# A minibinder interface with a bacterial NO VEIN C-terminal domain protein

## Sequences and site

The target is a bacterial Protein NO VEIN C-terminal domain-containing protein, and the sequence shown may be one domain of it.

Target: MPIAGYMSLCKERAPIISSRDKGGSQTHIAYNRGSSFVTHYQVDGVIIKSGNKCDFLLINEDKKTAYLIELKGSDLSWAAMQLQATEQTLSEQLAPYQPLQYRIVANKCRTNEIETAEFKKYRKLWKKRLVYKSVKYEENI

Starting minibinder, 68 residues: SRAVERLFRRLAAQARVAARRRGRAGDKAAVLNEFYRGGFEHLRRTPKRQHSAFRRQFVRNSLAVLEE

The two are predicted to dock like this:
Amino acid sequence: MPIAGYMSLCKERAPIISSRDKGGSQTHIAYNRGSSFVTHYQVDGVIIKSGNKCDFLLINEDKKTAYLIELKGSDLSWAAMQLQATEQTLSEQLAPYQPLQYRIVANKCRTNEIETAEFKKYRKLWKKRLVYKSVKYEENI
Amino acid sequence: SRAVERLFRRLAAQARVAARRRGRAGDKAAVLNEFYRGGFEHLRRTPKRQHSAFRRQFVRNSLAVLEE
């Protein structure tokens, strides 16, 4: 069962799930071509009301995969920490969906941000589970 | 700065104590949750001109807690 006590933003087998930055232009798009059972939640301001958190959570229940999605800013290391903080706050609820997938869609992924010592640690830690893109990222879930 | 570095080392130590008091000794997620709470509380009181440096130390120290 997905996140108890919260309603999904999308229909159970929604063919497309869009996560869009509030007030911004950054977008994550998930294509549900296999008609999996999916749920979609706003984390910021709904599940986690204060402190460090990401923007959205997307779960493919059939595959037991979960996507933590951050759509803000150009500070990639800070964005990654928001994802890390969210997984720690929700660690019990997200236990069935390990390992987690991490998505950052920023205004611009600058080379000097990508190459910071801190962001390199997240890249090494999360490897292929971390995707960071500018403006928009689309993927099949 | 050295003062901010000392602050985050203290916050990490306090997070470990708080997690222990809750019966979560050795629970890295519980320690990290306490660390994030303390760090965010201090960020709210930090002047905006210092946020960039503060955030960098916050991230660096959260990774140190994770790596333990």

All structures and effects on binding described here come from computation, and none from experiment.

The site is mostly helical. Target W78 and M81 offer a hydrophobic surface, bordered by Q84 and Q88, by a loop containing G51, and by a stretch carrying E118, K121 and Y122. The starting binder meets it mainly with helices 2 and 3. Every swap is in the binder, and each mutant is made from and compared with the best design so far, called the incumbent.

## Helices 2 and 3 against the target's helical face

Per the model, A29L moves binding sharply downward relative to the starting design. A29, in helix 2, only grazes target Q88, and the mutant cannot be placed reliably on the target. One inference is that the helix passes too close to the target here to accommodate leucine. The starting design remains the incumbent.

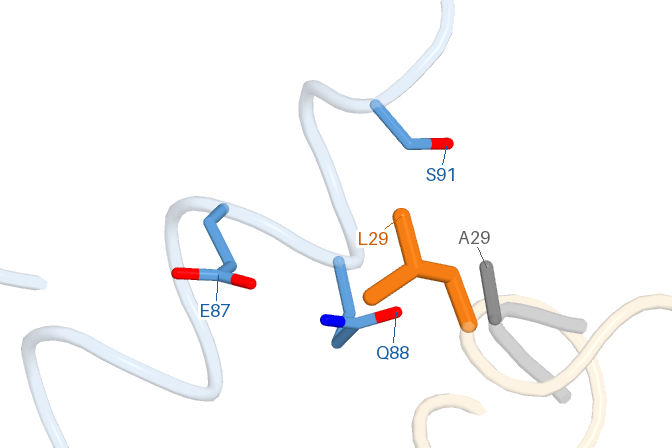
A29L laid onto the incumbent's pose near target E87, Q88 and S91, with the old side chain in gray, the new one in orange and target residues in blue. In every panel, a dashed line is a polar contact in that particular model; the text counts only contacts that most of the models share.

Here is the prediction for K28Y/Y36F/S62L: binding is far down. In the incumbent, K28 of helix 2 has no persistent partner, and S62 of helix 3 rests on target M81. Binder Y36, in helix 2, lies against target M81, Q84, A85 and Q88 and hydrogen-bonds to Q84. Phenylalanine lacks the tyrosine hydroxyl, and leucine could crowd M81, but the mutant has no dependable pose and no single swap can be blamed.

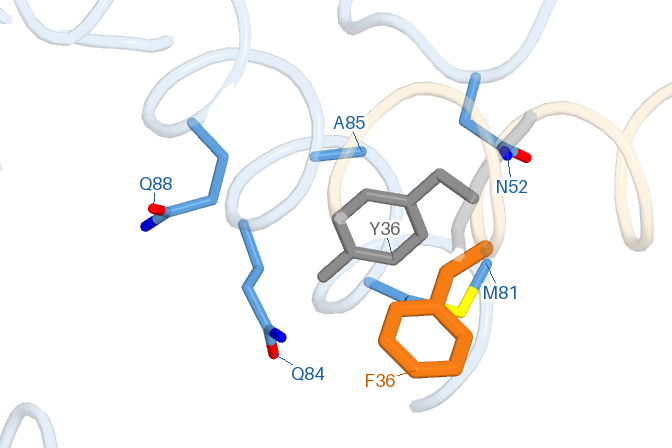
Y36F laid onto the incumbent's pose, with target N52, M81, Q84, A85 and Q88.

For L63I, in helix 3, the predicted direction of binding is downward. Leucine and isoleucine both sit against target E118, K121 and Y122, so the contacts do not explain the loss. Isoleucine branches nearer the backbone, which may suit the helix or the local packing less well.

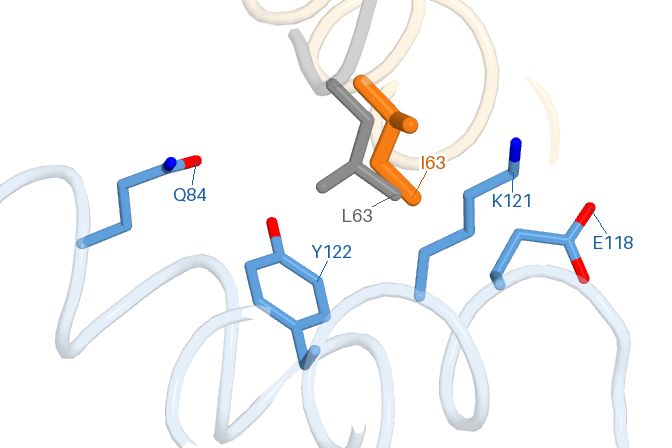
L63I with target E118, K121 and Y122.

When R55W/R56Y/L63N is applied to helix 3, binding is expected to weaken greatly. Binder R55 originally lies along target W78, R56 has no regular partner, and L63 covers the patch around target Y122. No credible complex emerges for the mutant. A short polar asparagine seems a poor substitute for leucine on that patch, although the new aromatic residues may also contribute.

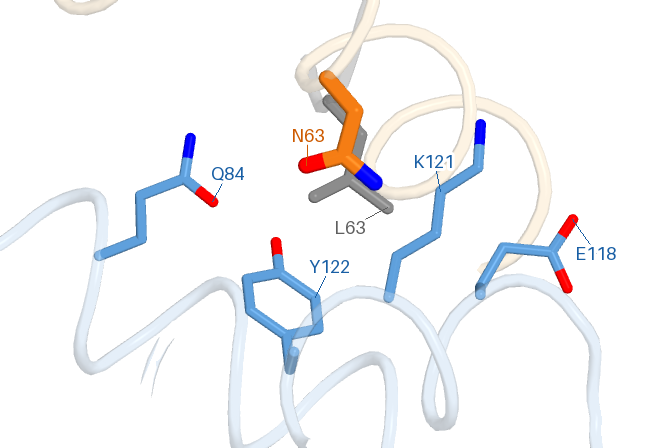
L63N superimposed on the incumbent's pose beside target E118, K121 and Y122.

What A29S/Y36K/S62L does, in the model, is reduce binding severely. The swaps alter the residue skimming target Q88, the ring spread over target M81 and A85, and the serine beside M81. The mutant's placement is too uncertain to assign new contacts. A lysine charge on a largely nonpolar surface is a plausible cost, but it cannot be separated from the added bulk at binder positions 29 and 62.

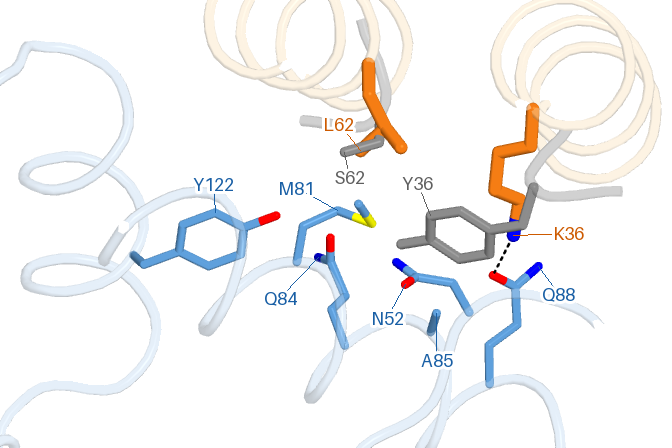
Y36K and S62L with target M81, Q84, A85, Q88 and Y122.

For R56H, predicted binding is about steady. The arginine in helix 3 makes no lasting contact, and the histidine only brushes target E118. Elsewhere, binder L32 loses its packing against target Q88 with little apparent cost. Position 56 seems to contribute little, and the swap is not carried forward.

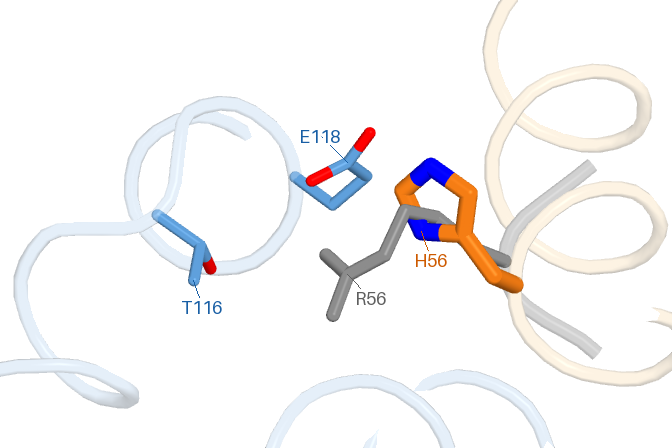
R56H near target T116 and E118.

## The Q88 side of the site

Per the model, binding after R24Y/K28N/A29G moves steeply downward. Binder R24, in the loop before helix 2, forms a salt bridge with target E92, while K28 has no consistent partner and A29 lies at the edge of target Q88. The mutant has no well-defined bound position. Tyrosine cannot keep the salt bridge, and glycine tends to loosen a helix, so either or both could be responsible.

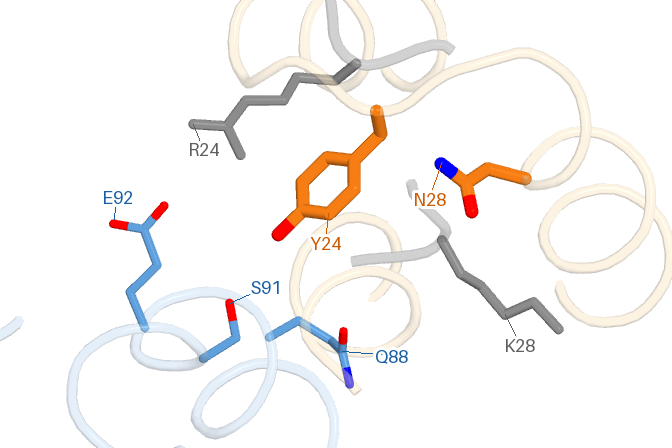
R24Y and K28N laid onto the incumbent's pose, with target Q88, S91 and E92.

The computed call for N33Y is that binding is far down. N33, in helix 2, makes only glancing contact with target Q88 and T89, yet this swap alone leaves the binder without a reliable pose. As at position 29, a light contact may mark a spot with little room for a large side chain.

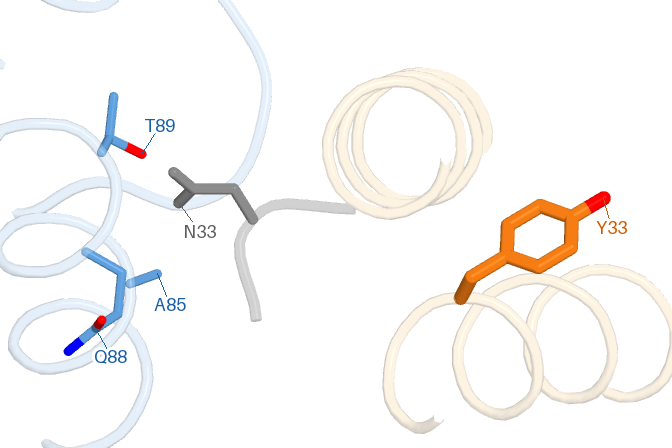
N33Y superimposed on the incumbent's pose near target A85, Q88 and T89.

## The G51 loop, W78 and E118

For R22A/F40Q/L43Y, the predicted direction of binding is upward, and this mutant becomes the incumbent. Position 22, in helix 1, has no steady contact before or after. In helix 2, F40 rests on target G51, whereas Q40 lies against both G51 and N52 and hydrogen-bonds to N52. Binder Y43 keeps the contact that leucine made with target W78. An amide plausibly suits the polar loop, and an aromatic ring may cover the tryptophan better, but the gain cannot be assigned to one swap. All three are carried forward.

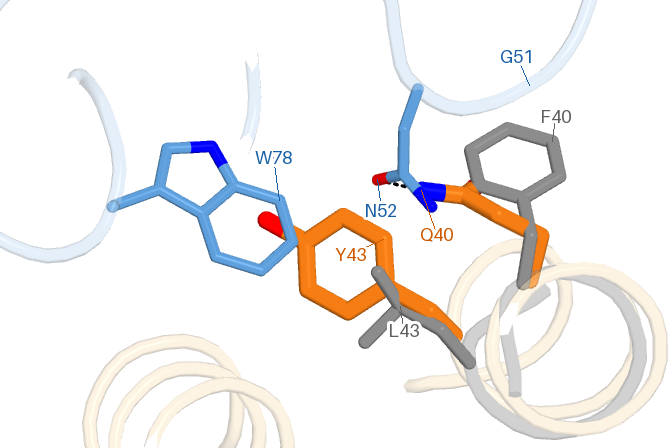
F40Q and L43Y with target G51, N52 and W78.

When R60E is applied to the new incumbent, binding is expected to weaken greatly. R60, in helix 3, forms a salt bridge with target E118, and glutamate puts a negative charge beside that same carboxylate. Attraction turning into repulsion is the likely cause. Binder N33 and Y36 gain packing against target Q88 while binder Q40 loses its packing against target N52, which suggests that the interface also shifts.

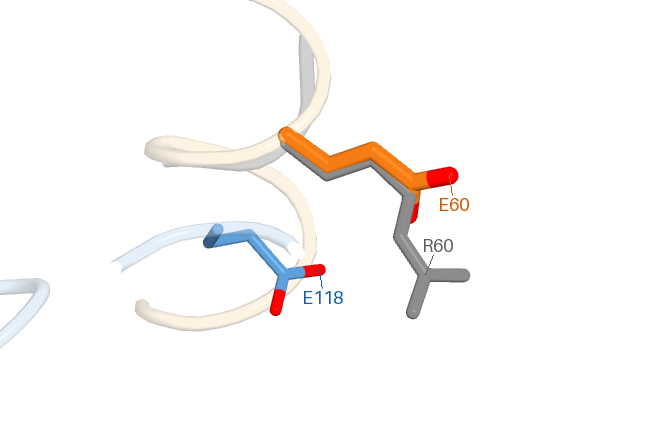
R60E beside target E118.

What Y36V/R55Y/V59L does is cut predicted binding severely. In this incumbent, binder Y36 covers target M81 and A85, binder R55 lies on target W78, and V59 of helix 3 nestles among target S77, W78, M81 and E118. The mutant cannot be positioned with confidence. Valine may leave a gap at position 36 and leucine may overfill the space at 59, though neither is tested alone.

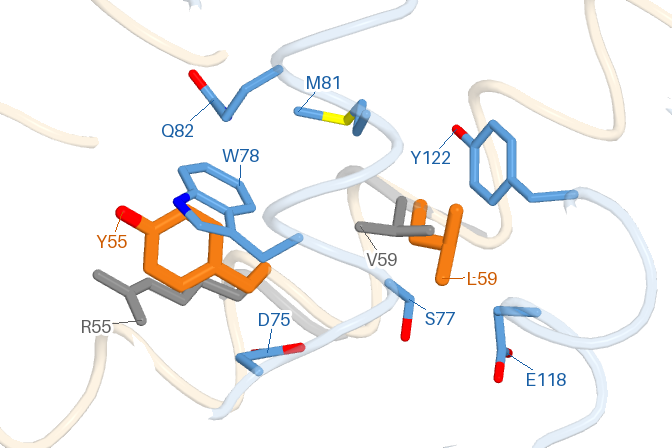
V59L and R55Y laid onto the incumbent's pose, with target D75, S77, W78, M81 and E118.

For Q40H, modelled binding is essentially steady. Histidine stays against target G51 and hydrogen-bonds to its backbone, in place of glutamine's contacts with target N52. Binder L32 also slips off target Q88. One hydrogen bond to the loop may be standing in for another, and the incumbent keeps Q40.

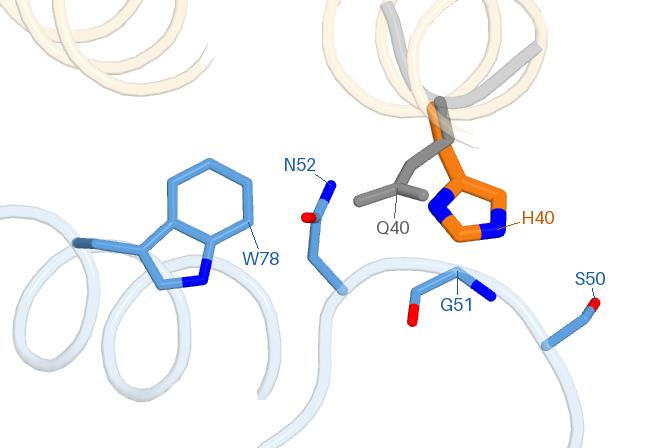
Q40H with target S50, G51, N52 and W78.

## Around M81, Q84 and Q88

Per the model, S62A moves binding upward, and the mutant becomes the incumbent. Alanine sits against target M81, as serine did. Elsewhere, the backbone of binder A29 gains a hydrogen bond to target Q88, and binder L66 comes to rest on target Q84. Alanine favors helices and brings no hydroxyl to the methionine surface, so it may let the binder settle more closely. The earlier mutants containing S62L are compatible with a size limit here, but both also replace Y36.

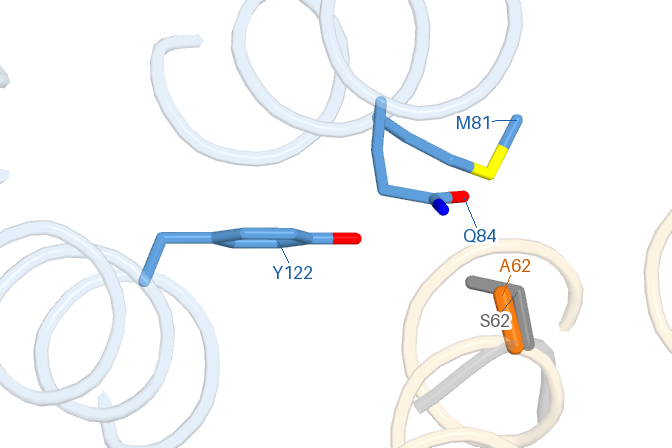
S62A with target M81, Q84 and Y122.

Here is the prediction for N33I: binding is down. Both side chains only skim target Q88, but the mutant loses the hydrogen bond between that residue and the backbone of binder A29. Taken with N33Y, this suggests that bulkier, more hydrophobic residues at position 33 disturb the approach of helix 2.

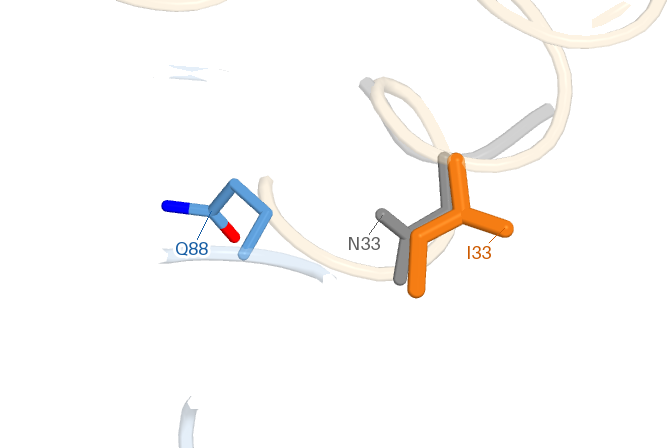
N33I beside target Q88.

For L32V/Y43F/L66H, the computed direction of binding is downward. Each position keeps its target partner: 32 stays on Q88, 43 on W78, and 66, near the end of helix 3, on Q84. The losses lie elsewhere, in the hydrogen bonds from the binder's A29 backbone to target Q88 and from binder Y36 to target Q84, and in the packing of binder E67 against target K121. The swaps may together unsettle the fit, but their separate shares are unknown.

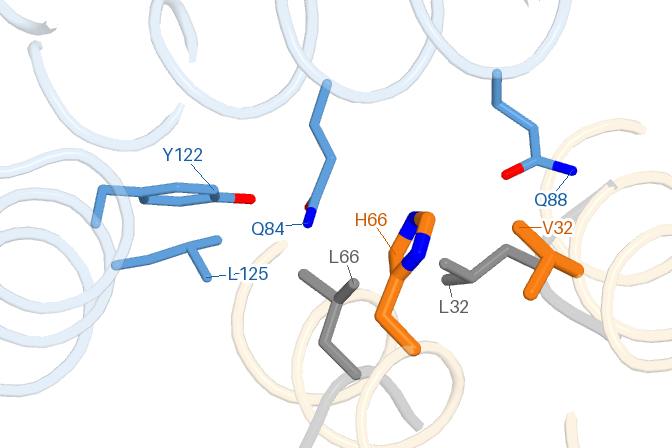
L66H and L32V with target Q84, Q88, Y122 and L125.

## Periphery and center of the interface

When Q14R/Q50Y/Q57R is applied, binding is expected to weaken. Position 14 is in helix 1 and the others are in helix 3, and none holds a target contact before or after. Binder N33 gains packing against target Q88, while the A29 backbone loses its hydrogen bond there. Direct contacts do not explain the result, which may reflect an indirect effect of charge or helix arrangement.

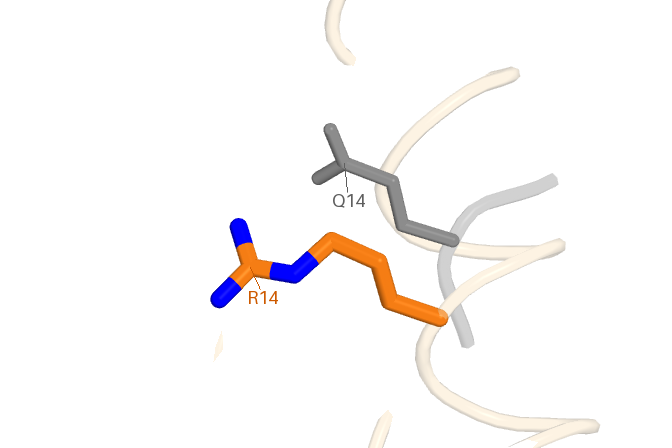
Q14R, with no target residue near enough to be drawn.

What Y36L does, in the model, is reduce binding sharply. Leucine still touches target M81 and A85, but it gives up tyrosine's packing and hydrogen bond with target Q84. Binder L32 picks up contact with Q84, while binder Q40 loses both its packing and its hydrogen bond with target N52. This mutant isolates position 36 and suggests that hydrophobicity alone is insufficient: the ring's reach, its hydroxyl or both appear to matter.

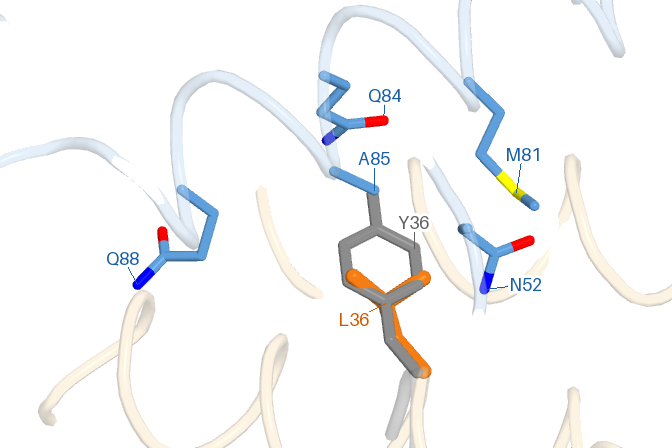
Y36L with target N52, M81, Q84, A85 and Q88.

For A64E, predicted binding is about steady. Neither alanine nor glutamate at this helix 3 position engages the target, which probably explains why a negative charge is tolerated here and not at position 60. The swap is not retained.

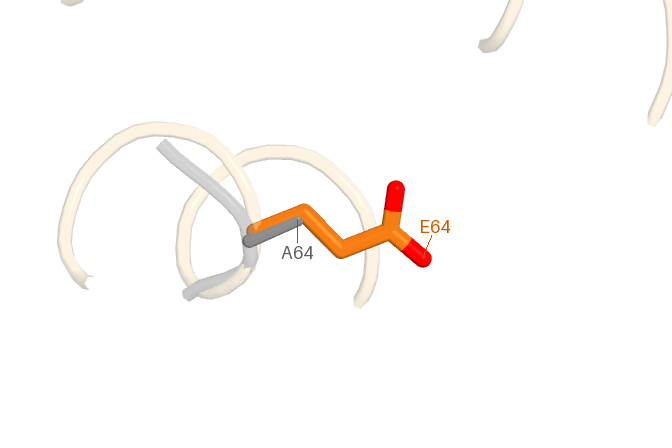
A64E, with no target residue close enough to be shown.

## The whole interface

The best design overall carries R22A/F40Q/L43Y/S62A. It is predicted to bind better than the starting design, and its interface is modelled with confidence.

Final design: SRAVERLFRRLAAQARVAARRAGRAGDKAAVLNEFYRGGQEHYRRTPKRQHSAFRRQFVRNALAVLEE

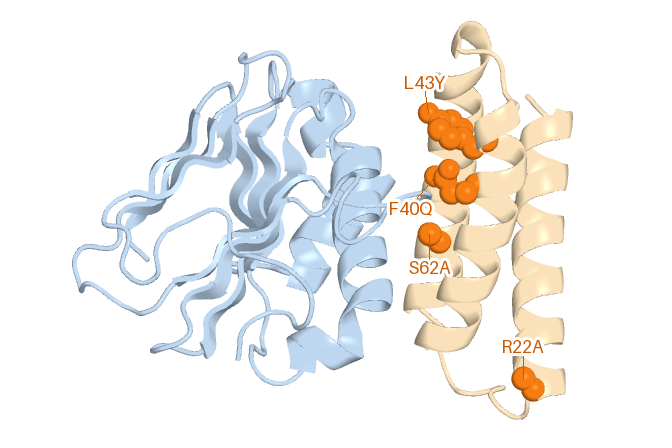
The final complex, with the target in pale blue, the binder in pale orange and the side chains that differ from the start as orange spheres.

The predictions favor a binder that covers target W78 and M81 with closely fitted side chains. Binder Y43, R55, F58 and V59 meet the tryptophan, and Y36, F58, V59 and A62 meet the methionine. Single swaps support tyrosine over leucine at 36, where it also hydrogen-bonds to target Q84, alanine over serine at 62, and leucine over isoleucine at 63, against target E118, K121 and Y122. The case for an aromatic residue at 43, arginine at 55 and valine at 59 rests on contacts and combined swaps, and that for F58 on contacts alone.

Around this core, the predictions favor polar complementarity. Binder position 40 suits a hydrogen-bonding residue facing target G51 and N52, with glutamine and histidine about equal. Position 60 suits a positive charge opposite target E118, and binder E67, never varied, pairs with target K121. Binder L32 and L66 add packing against target Q88 and Q84, respectively.

The predictions disfavor an acidic residue at binder position 60, the loss of tyrosine at 36, and larger hydrophobic residues at 29 and 33. Those last two positions make only light side-chain contact with the target, yet alanine and asparagine fare better there than any replacement tried.